Designing a minibinder against a tRNA-uridine aminocarboxypropyltransferase

A proline, its nonpolar ring exposed on a short helix, marked the site on the target, a tRNA-uridine aminocarboxypropyltransferase from Gammaproteobacteria. The binder was a helical protein of 85 residues. Every structure and outcome here came from computation, not from an assay.

Target sequence: MSRNVCSQCYRPQKTCICEFIQPIDNHIEIGILQHPTEVKQTKGTAIIANLALNRSQIWVGELISELPGLVDWLNDDNPIYLLYPKIDNQSENYQSWSIDDVKVKTPQHIKILILDGTWRKTFKMMQLNPELRALPRIELKPEFESQYKVRKQKDSGSLSTVEAVYELLSQLENDAEKFQPLLDAFNKMQQQQLAFSKKSE

Starting binder sequence: SVEKSARFVEQIQRNIAVLKQLQDPELKRRMIAFMLYRVEKNNLEPEFLRQLIGIFEKLIAETKDPAVKRRLEAVLQELKEKLAQ

Computed backbone of the complex, before any changes:
């Protein structure tokens, strides 16, 4: 690591976000498979979720077979759901669940896998990794599913990774206040970015 | 437990559904290797092992590609060995 880069958040020291992070003792574990091109993105939000959530893991790569930690994570006792936008005209059969259905059907300790990347990148990950296509999927509520789908399809954010994590966990654990620090950190990061943008003007 | 074993069977059936849709031989090999790894790593109740044996016997009988058939037979053999324990 360069001494000008934070070893925790991987941002330049002067735009480090670690002071914005408040730890959260989440019950439902979040796994993030991050496309390699997302690691250096200063606007990326997956790192906020990974740093704040006590039960979270992040893997960088495109092929699950090259990530033995993720292979083991996928093969444990707890049920795993994939958050991935619905694709119209798919011939592929997959099982999809609302948040309410997941809460009724599954034990308290479930895990959720999230793909972090643009639409093209996450679509390619799905094609390259049949293991992901076999996972049951969890849907955001309709008002957020549309925003999530638009972000993935247009490579522009109306609902970021950390915002999707907030929506999932606040509802699955019935505790929006517990997860508010995710949004607070996100807002502080955005304010920091705006401040630096004004300086360069 | 019985709930864990039932969830495992559902997961394997989803893996098989995906396998049947794959055209790329390398992706088929990887999915079967993934299923074998999962069978090796999990302890299942005997009734669910017998259910999976039946599922793989039918799948093998439906499979024409010799390489795919041999890989599926490795999964079947592992299931049978676990049942015998």
């Amino acid at each position: 690591m360069s001494r000008n880069v934070c070893s925790q958040c991987y941002r330049p020291q002067k735009t480090c976000i670690c002071e914005f992070i408040q730890p959260i003792d989440n019950h439902i574990e979040i796994g993030i498979l991050q496309h390699p091109t997302e690691v250096k993105q200063t606007k990326g939000t997956a790192i906020i979720a990974n740093l704040a959530l006590n039960r979270s893991q992040i893997w960088v790569g495109e092929l699950i077979s090259e990530l033995p930690g993720l292979v083991d994570w996928l093969n444990d006792d707890n049920p795993i759901y994939l958050l991935y936008p619905k694709i119209d005209n798919q011939s592929e059969n997959y099982q999809s669940w609302s948040i309410d259905d997941v809460k009724v059907k599954t034990p308290q300790h479930i895990k959720i896998l999230i793909l972090d990347g643009t639409w093209r990148k996450t679509f390619k990950m799905m094609q390259l990794n049949p293991e992901l296509r076999a996972l049951p999927r969890i849907e955001l509520k309709p008002e957020f599913e549309s925003q999530y789908k638009v972000r993935k399809q247009k490579d522009s954010g109306s609902l970021s990774t950390v915002e999707a994590v907030y929506e999932l966990l606040s509802q699955l654990e019935n505790d929006a206040e517990k997860f508010q620090p995710l949004l607070d950190a996100f807002n502080k990061m955005q304010q920091q970015q705006l401040a630096f943008s004004k300086k360069s003007e | 437990s019985v709930e864990k074993s039932a969830r495992f069977v559902e997961q394997i059936q989803r893996n098989i559904a995906v396998l049947k849709q794959l055209q790329d031989p390398e992706l088929k090999r990887r999915m079967i290797a993934f299923m074998l790894y999962r069978v090796e790593k999990n302890n299942l109740e005997p009734e669910f092992l017998r259910q999976l044996i039946g599922i793989f016997e039918k799948l093998i009988a439906e499979t024409k590609d010799p390489a795919v058939k041999r890989r599926l037979e490795a999964v079947l053999q592992e299931l049978k060995e676990k049942l015998a324990q």

That proline was the target's P130, and in the starting model the binder's V18, L22, L27 and M31 gathered around it. The binder's first helix ran past the target's D77, P79, Q95 and A134, and its second past E131, V71, D72 and N75. All changes below were to the binder, each design being built on the running best and compared with it.

The first design, N15→D with Q21→R, appeared in the predictions to compromise binding severely. N15 had only grazed the target's A134, and Q21 its N93. With both neutral amides replaced by charged groups, no reliable complex emerged. Such faint contacts did not explain so large a loss.

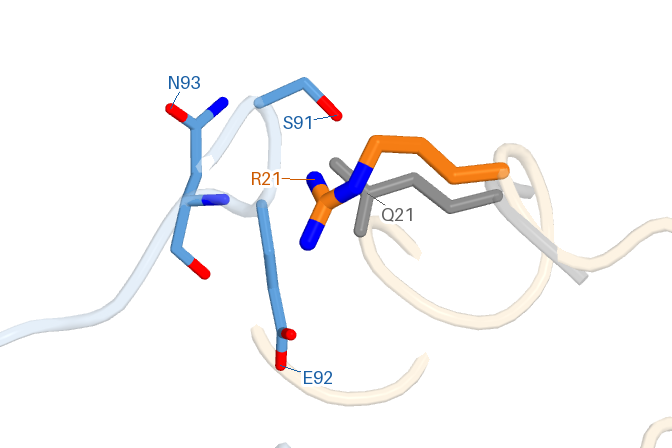
Q21→R laid onto the earlier pose near target S91, E92 and N93, with the old side chain gray, the new one orange and target residues blue. Throughout, dashed lines are the polar contacts of just the one model drawn; only those that persist from model to model count as bonds in the text.

With L27→M and K41→Y, the binder was predicted to hold the target far less avidly. L27 had rested on the target's P130, while K41 had just brushed N75. The model could no longer place the binder with confidence. Flexible methionine may have fitted the proline less snugly than branched leucine, though the bulky tyrosine could equally have been responsible.

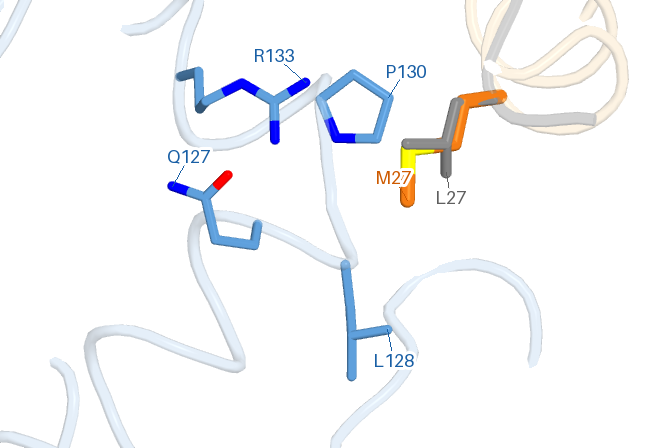
L27→M near target Q127, L128, P130 and R133.

The computed effect of V18→F and Q21→N was strongly detrimental. V18 had nestled among the target's P130, R133 and A134, where a phenyl ring plausibly lacked room. No dependable pose remained to check this, and Q21, near the target's N93, had been shortened at the same time.

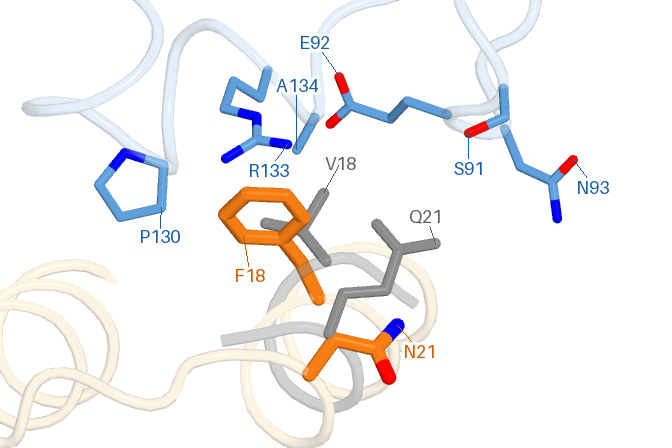
V18→F and Q21→N near target N93, P130, R133 and A134.

Set against the running best, M31→L with L36→K was computed to be positive for binding. M31 had lain against the target's P130, and L31 kept that contact while also reaching E131. The binder's L27 gained contact with the target's L128, although R30 lost its salt bridge to E131. Position 36 had no lasting contact before or after. Closer nonpolar packing around the proline was a reasonable explanation, but leucine was never tested alone. Both changes were carried forward in the new running best.

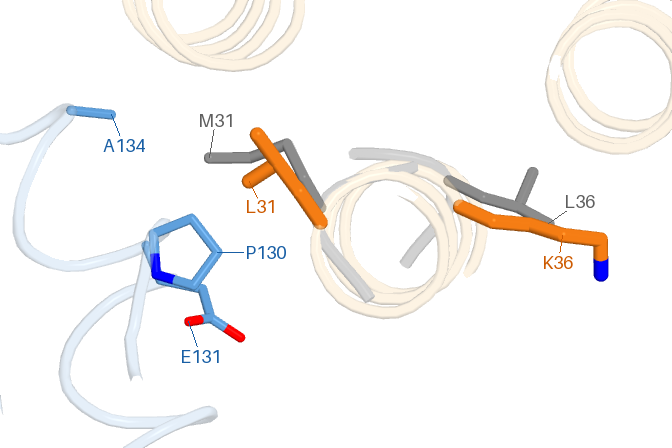
M31→L and L36→K, with target P130, E131 and A134.

What K4→H, V18→G and L22→D did to predicted binding was weaken it greatly, leaving no credible pose. K4 had formed a salt bridge with the target's D77, which mostly uncharged histidine would struggle to keep. Glycine removed the side chain that had met P130, R133 and A134, and aspartate put a charge where L22 had covered the proline. Any of these could have mattered.

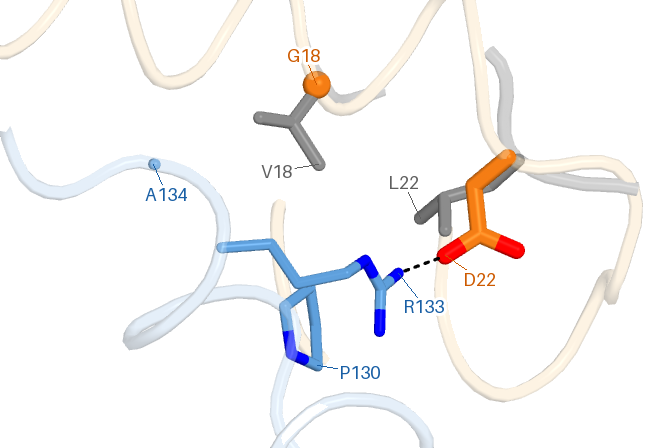
L22→D and V18→G near target P130, R133 and A134.

Predicted binding after S5→N and E47→Q was on par with that of the running best. Neither position, in the first and third helices respectively, held a lasting contact with the target in either form. Mild polar swaps away from the interface seemed to matter little, and they were not kept.

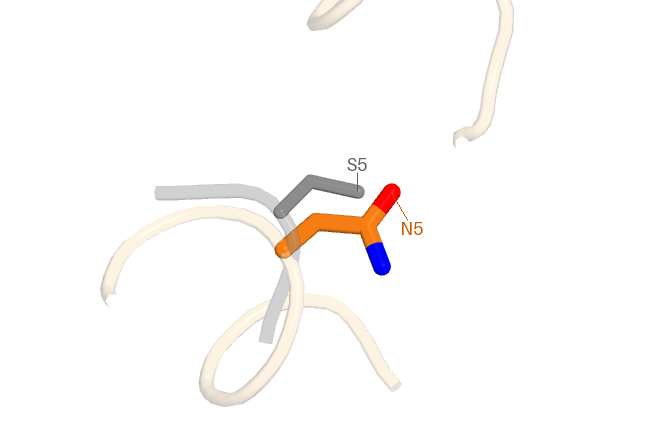
S5→N, with no target residue close enough to be drawn.

In the calculations, R14→K with L27→H appeared to undermine binding badly, and the binder's placement became uncertain. R14 had hydrogen-bonded to the backbone of the target's A134 and lain against A134 and P136. Lysine kept the charge but lacked arginine's broad, flat tip. Histidine meanwhile brought a polar ring to where L27 had touched the target's L128 and P130, probably a poor match for those nonpolar neighbors.

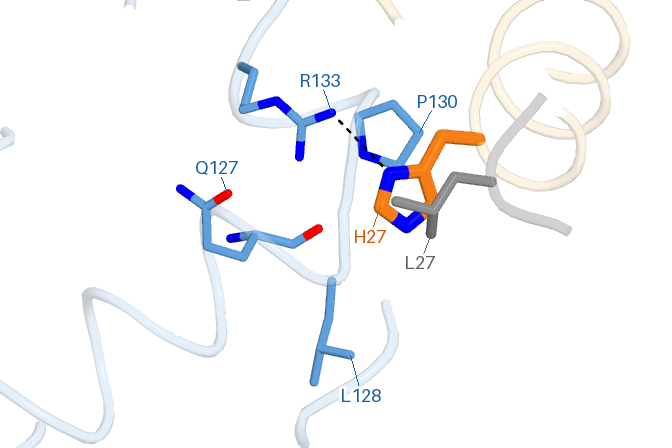
L27→H near target Q127, L128, P130 and R133.

With R30→F and F34→K, the modelled binder may well have bound much less avidly, and no trustworthy complex was found. R30 had donated a hydrogen bond to the backbone of the target's L128, which a phenylalanine side chain cannot do. F34 had spanned the target's V71 and E131. Lysine might have paired with that glutamate, but it offered little to replace the ring's nonpolar face.

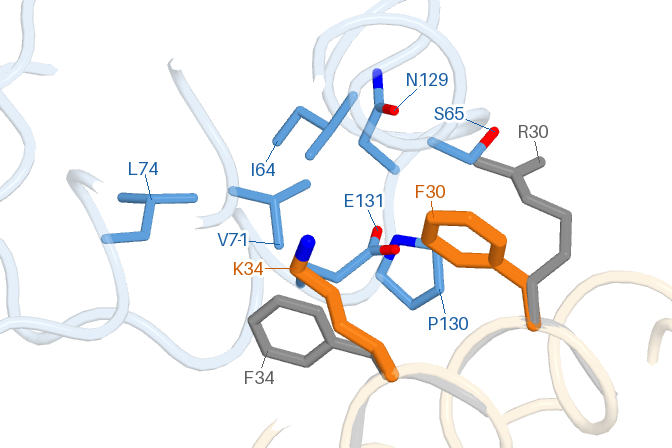
R30→F and F34→K laid onto the earlier pose near target V71, L74, P130 and E131.

The effect of L27→R, R30→I and F34→E on predicted binding was highly detrimental. Arginine brought charge to the contact with the target's L128 and P130, isoleucine could not hydrogen-bond to the L128 backbone, and glutamate replaced a ring that had lain beside the acidic E131. Burial of charge and repulsion were both plausible, though with no settled pose they remained inferences.

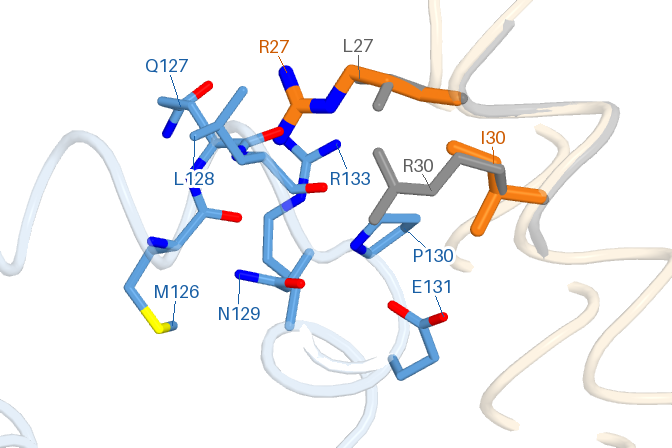
L27→R and R30→I laid onto the earlier pose near target L128, P130, E131 and R133.

Compared with the running best, L22→M, F34→V and R38→Y were computed to be strongly negative for binding, and yielded no convincing arrangement. L22 had touched the target's P130, F34 its V71 and E131, and R38 had hydrogen-bonded to N75. Valine kept position 34 nonpolar but much smaller, so size may have mattered there, although the other changes clouded that reading.

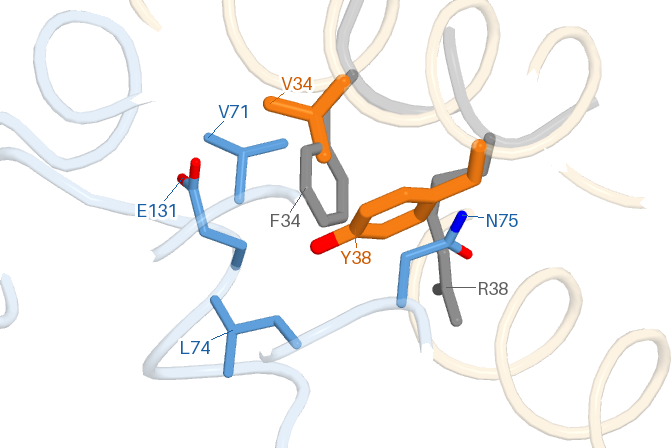
R38→Y and F34→V near target V71, L74, N75 and E131.

What R30→Q and R38→F did to binding, as modelled, was weaken it. Q30 preserved the hydrogen bond to the target's L128 backbone and added both a hydrogen bond and close contact with E131. F38 still leaned on the target's N75 but could not hydrogen-bond to it, and the binder's N42 lost its bond to N75 too. The loss of polar partners for that asparagine may have outweighed what glutamine gained.

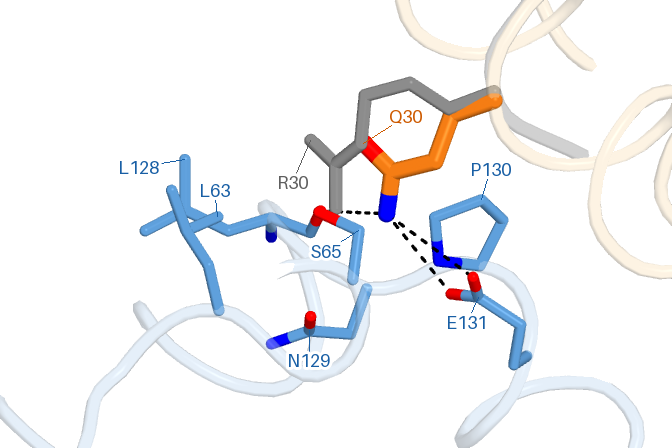
R30→Q near target L128, N129, P130 and E131.

Computed binding after K4→E and L22→F was far worse than that of the running best, with no well-defined pose. Glutamate turned the salt bridge with the target's D77 into a likely repulsion. Phenylalanine enlarged the loop residue beside P130, and its share of the loss could not be separated out.

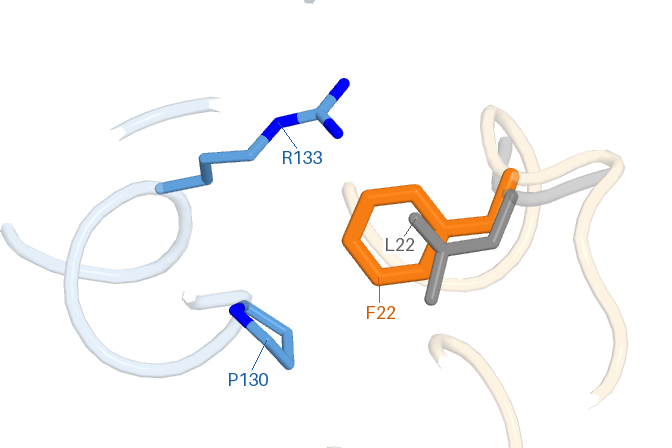
L22→F near target P130 and R133.

In the predictions, F8→H, L31→N and F34→H appeared to cost a great deal of binding. F8 had scarcely met the target's N75, but L31 had covered P130 and E131, and F34 had bridged E131 and V71. All the replacements were more polar, and the binder found no assured position. Histidine kept a ring at 34, so a ring alone may not have been enough.

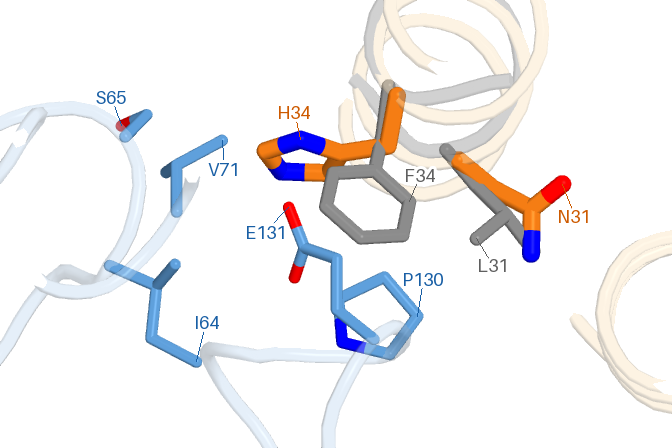
F34→H and L31→N laid onto the earlier pose near target V71, P130 and E131.

With F8→I and R14→E, the binder was expected to bind less avidly. E14 still touched the target's A134 but lost P136 and the backbone hydrogen bond, as a carboxylate has no hydrogen to donate. I8 gave up the faint contact with the target's N75. The binder's F34 and Y37 now met N75, while R38 no longer lay against it and N42 lost its hydrogen bond, suggesting a shift along the interface.

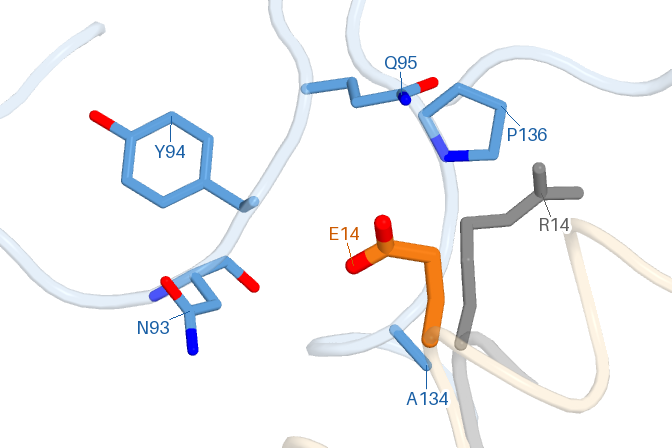
R14→E near target Q95, A134 and P136.

The modelled effect of R14→Y, L22→Y and R30→I was detrimental. Y14 lay against the target's Y94, Q95 and A134 and hydrogen-bonded to the backbones of Q95 and R133, replacing arginine's bond to A134. Y22 touched P130 and R133, and the binder's N15 and Q21 gained hydrogen bonds. However, I30 traded the L128 backbone bond for contact with P130, and the binder's V18, L27 and L31 lost touch with A134, L128 and E131 respectively. The new contacts perhaps came at the expense of the close fit around the proline.

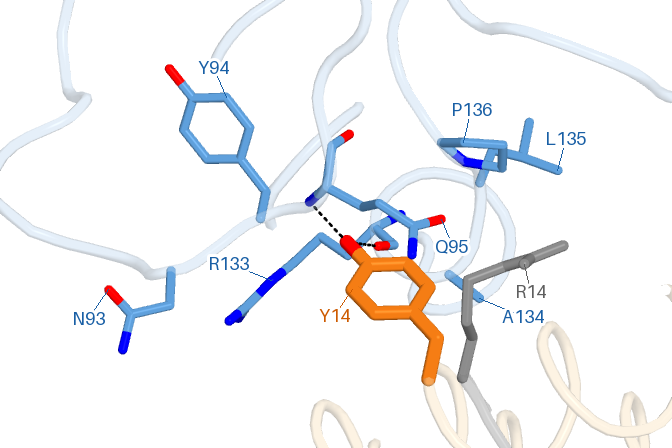
R14→Y near target Y94, Q95, R133 and A134.

Against the running best, R30→F with L31→R was computed to be heavily negative for binding, and the pose was left unresolved. Phenylalanine again removed the donor to the target's L128 backbone. Arginine at 31 could in principle have paired with E131, but it put a long, charged side chain where leucine had fitted against P130, which probably suited the site poorly.

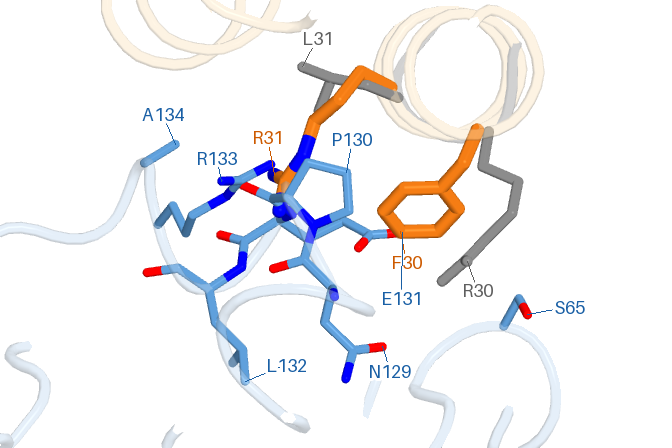
R30→F and L31→R laid onto the earlier pose near target N129, P130 and E131.

What N15→E, N43→P and E78→A did to predicted binding was strengthen it. Where N15 had only skimmed the target's A134, the longer E15 rested against it, and the binder's Q11 gained a hydrogen bond to the A134 backbone. R38 lost its hydrogen bond to the target's N75. Neither loop position 43 nor position 78 in the fourth helix engaged the target, though they might have affected the fold. Aspartate at 15 had fared badly alongside Q21→R, so reach may have mattered more than charge, but no change was isolated. All three were kept.

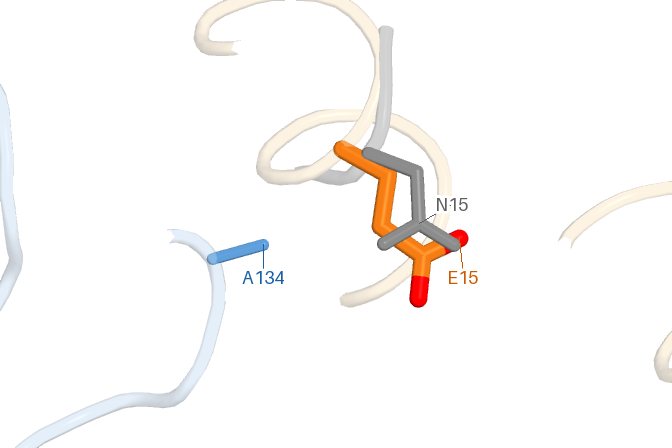
N15→E beside target A134.

That design was the overall best, carrying N15→E, M31→L, L36→K, N43→P and E78→A. Its interface was modelled with confidence, and its predicted binding was far better than that of the start.

Final binder sequence: SVEKSARFVEQIQREIAVLKQLQDPELKRRLIAFMKYRVEKNPLEPEFLRQLIGIFEKLIAETKDPAVKRRLEAVLQALKEKLAQ

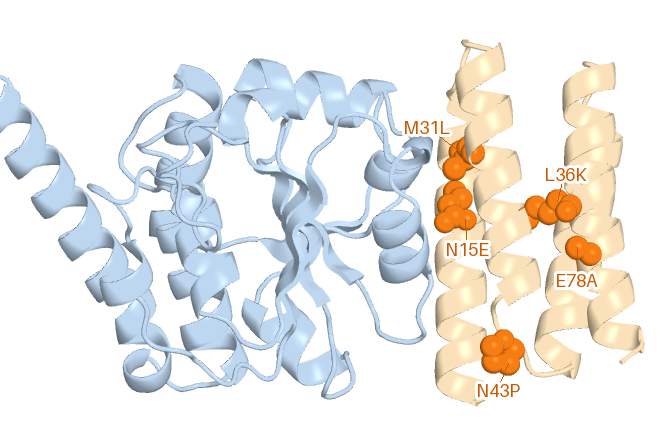
The whole final complex, with the target pale blue, the binder pale orange and side chains that differ from the start as orange spheres.

For this target, the predictions favored a snug nonpolar cover over P130, with valine at binder position 18 and leucines at 22, 27 and 31. Beside it they favored F34 against the target's V71, L74 and E131, while Y37, never varied, met V71, D72 and N75. Polar groups lined the edges: binder K4 paired with target D77, R7 bonded to the D77 backbone, R14 met Q95 and P136, Q11 and E15 engaged A134, R30 donated to the L128 backbone, and R38 and N42 flanked N75.

The predictions disfavored designs that put charged, polar or much bulkier residues around the proline, replaced F34, placed an acid opposite D77, or swapped out the arginines at 14, 30 and 38. Because changes always came in groups, these preferences were firmer for the patch as a whole than for any single position.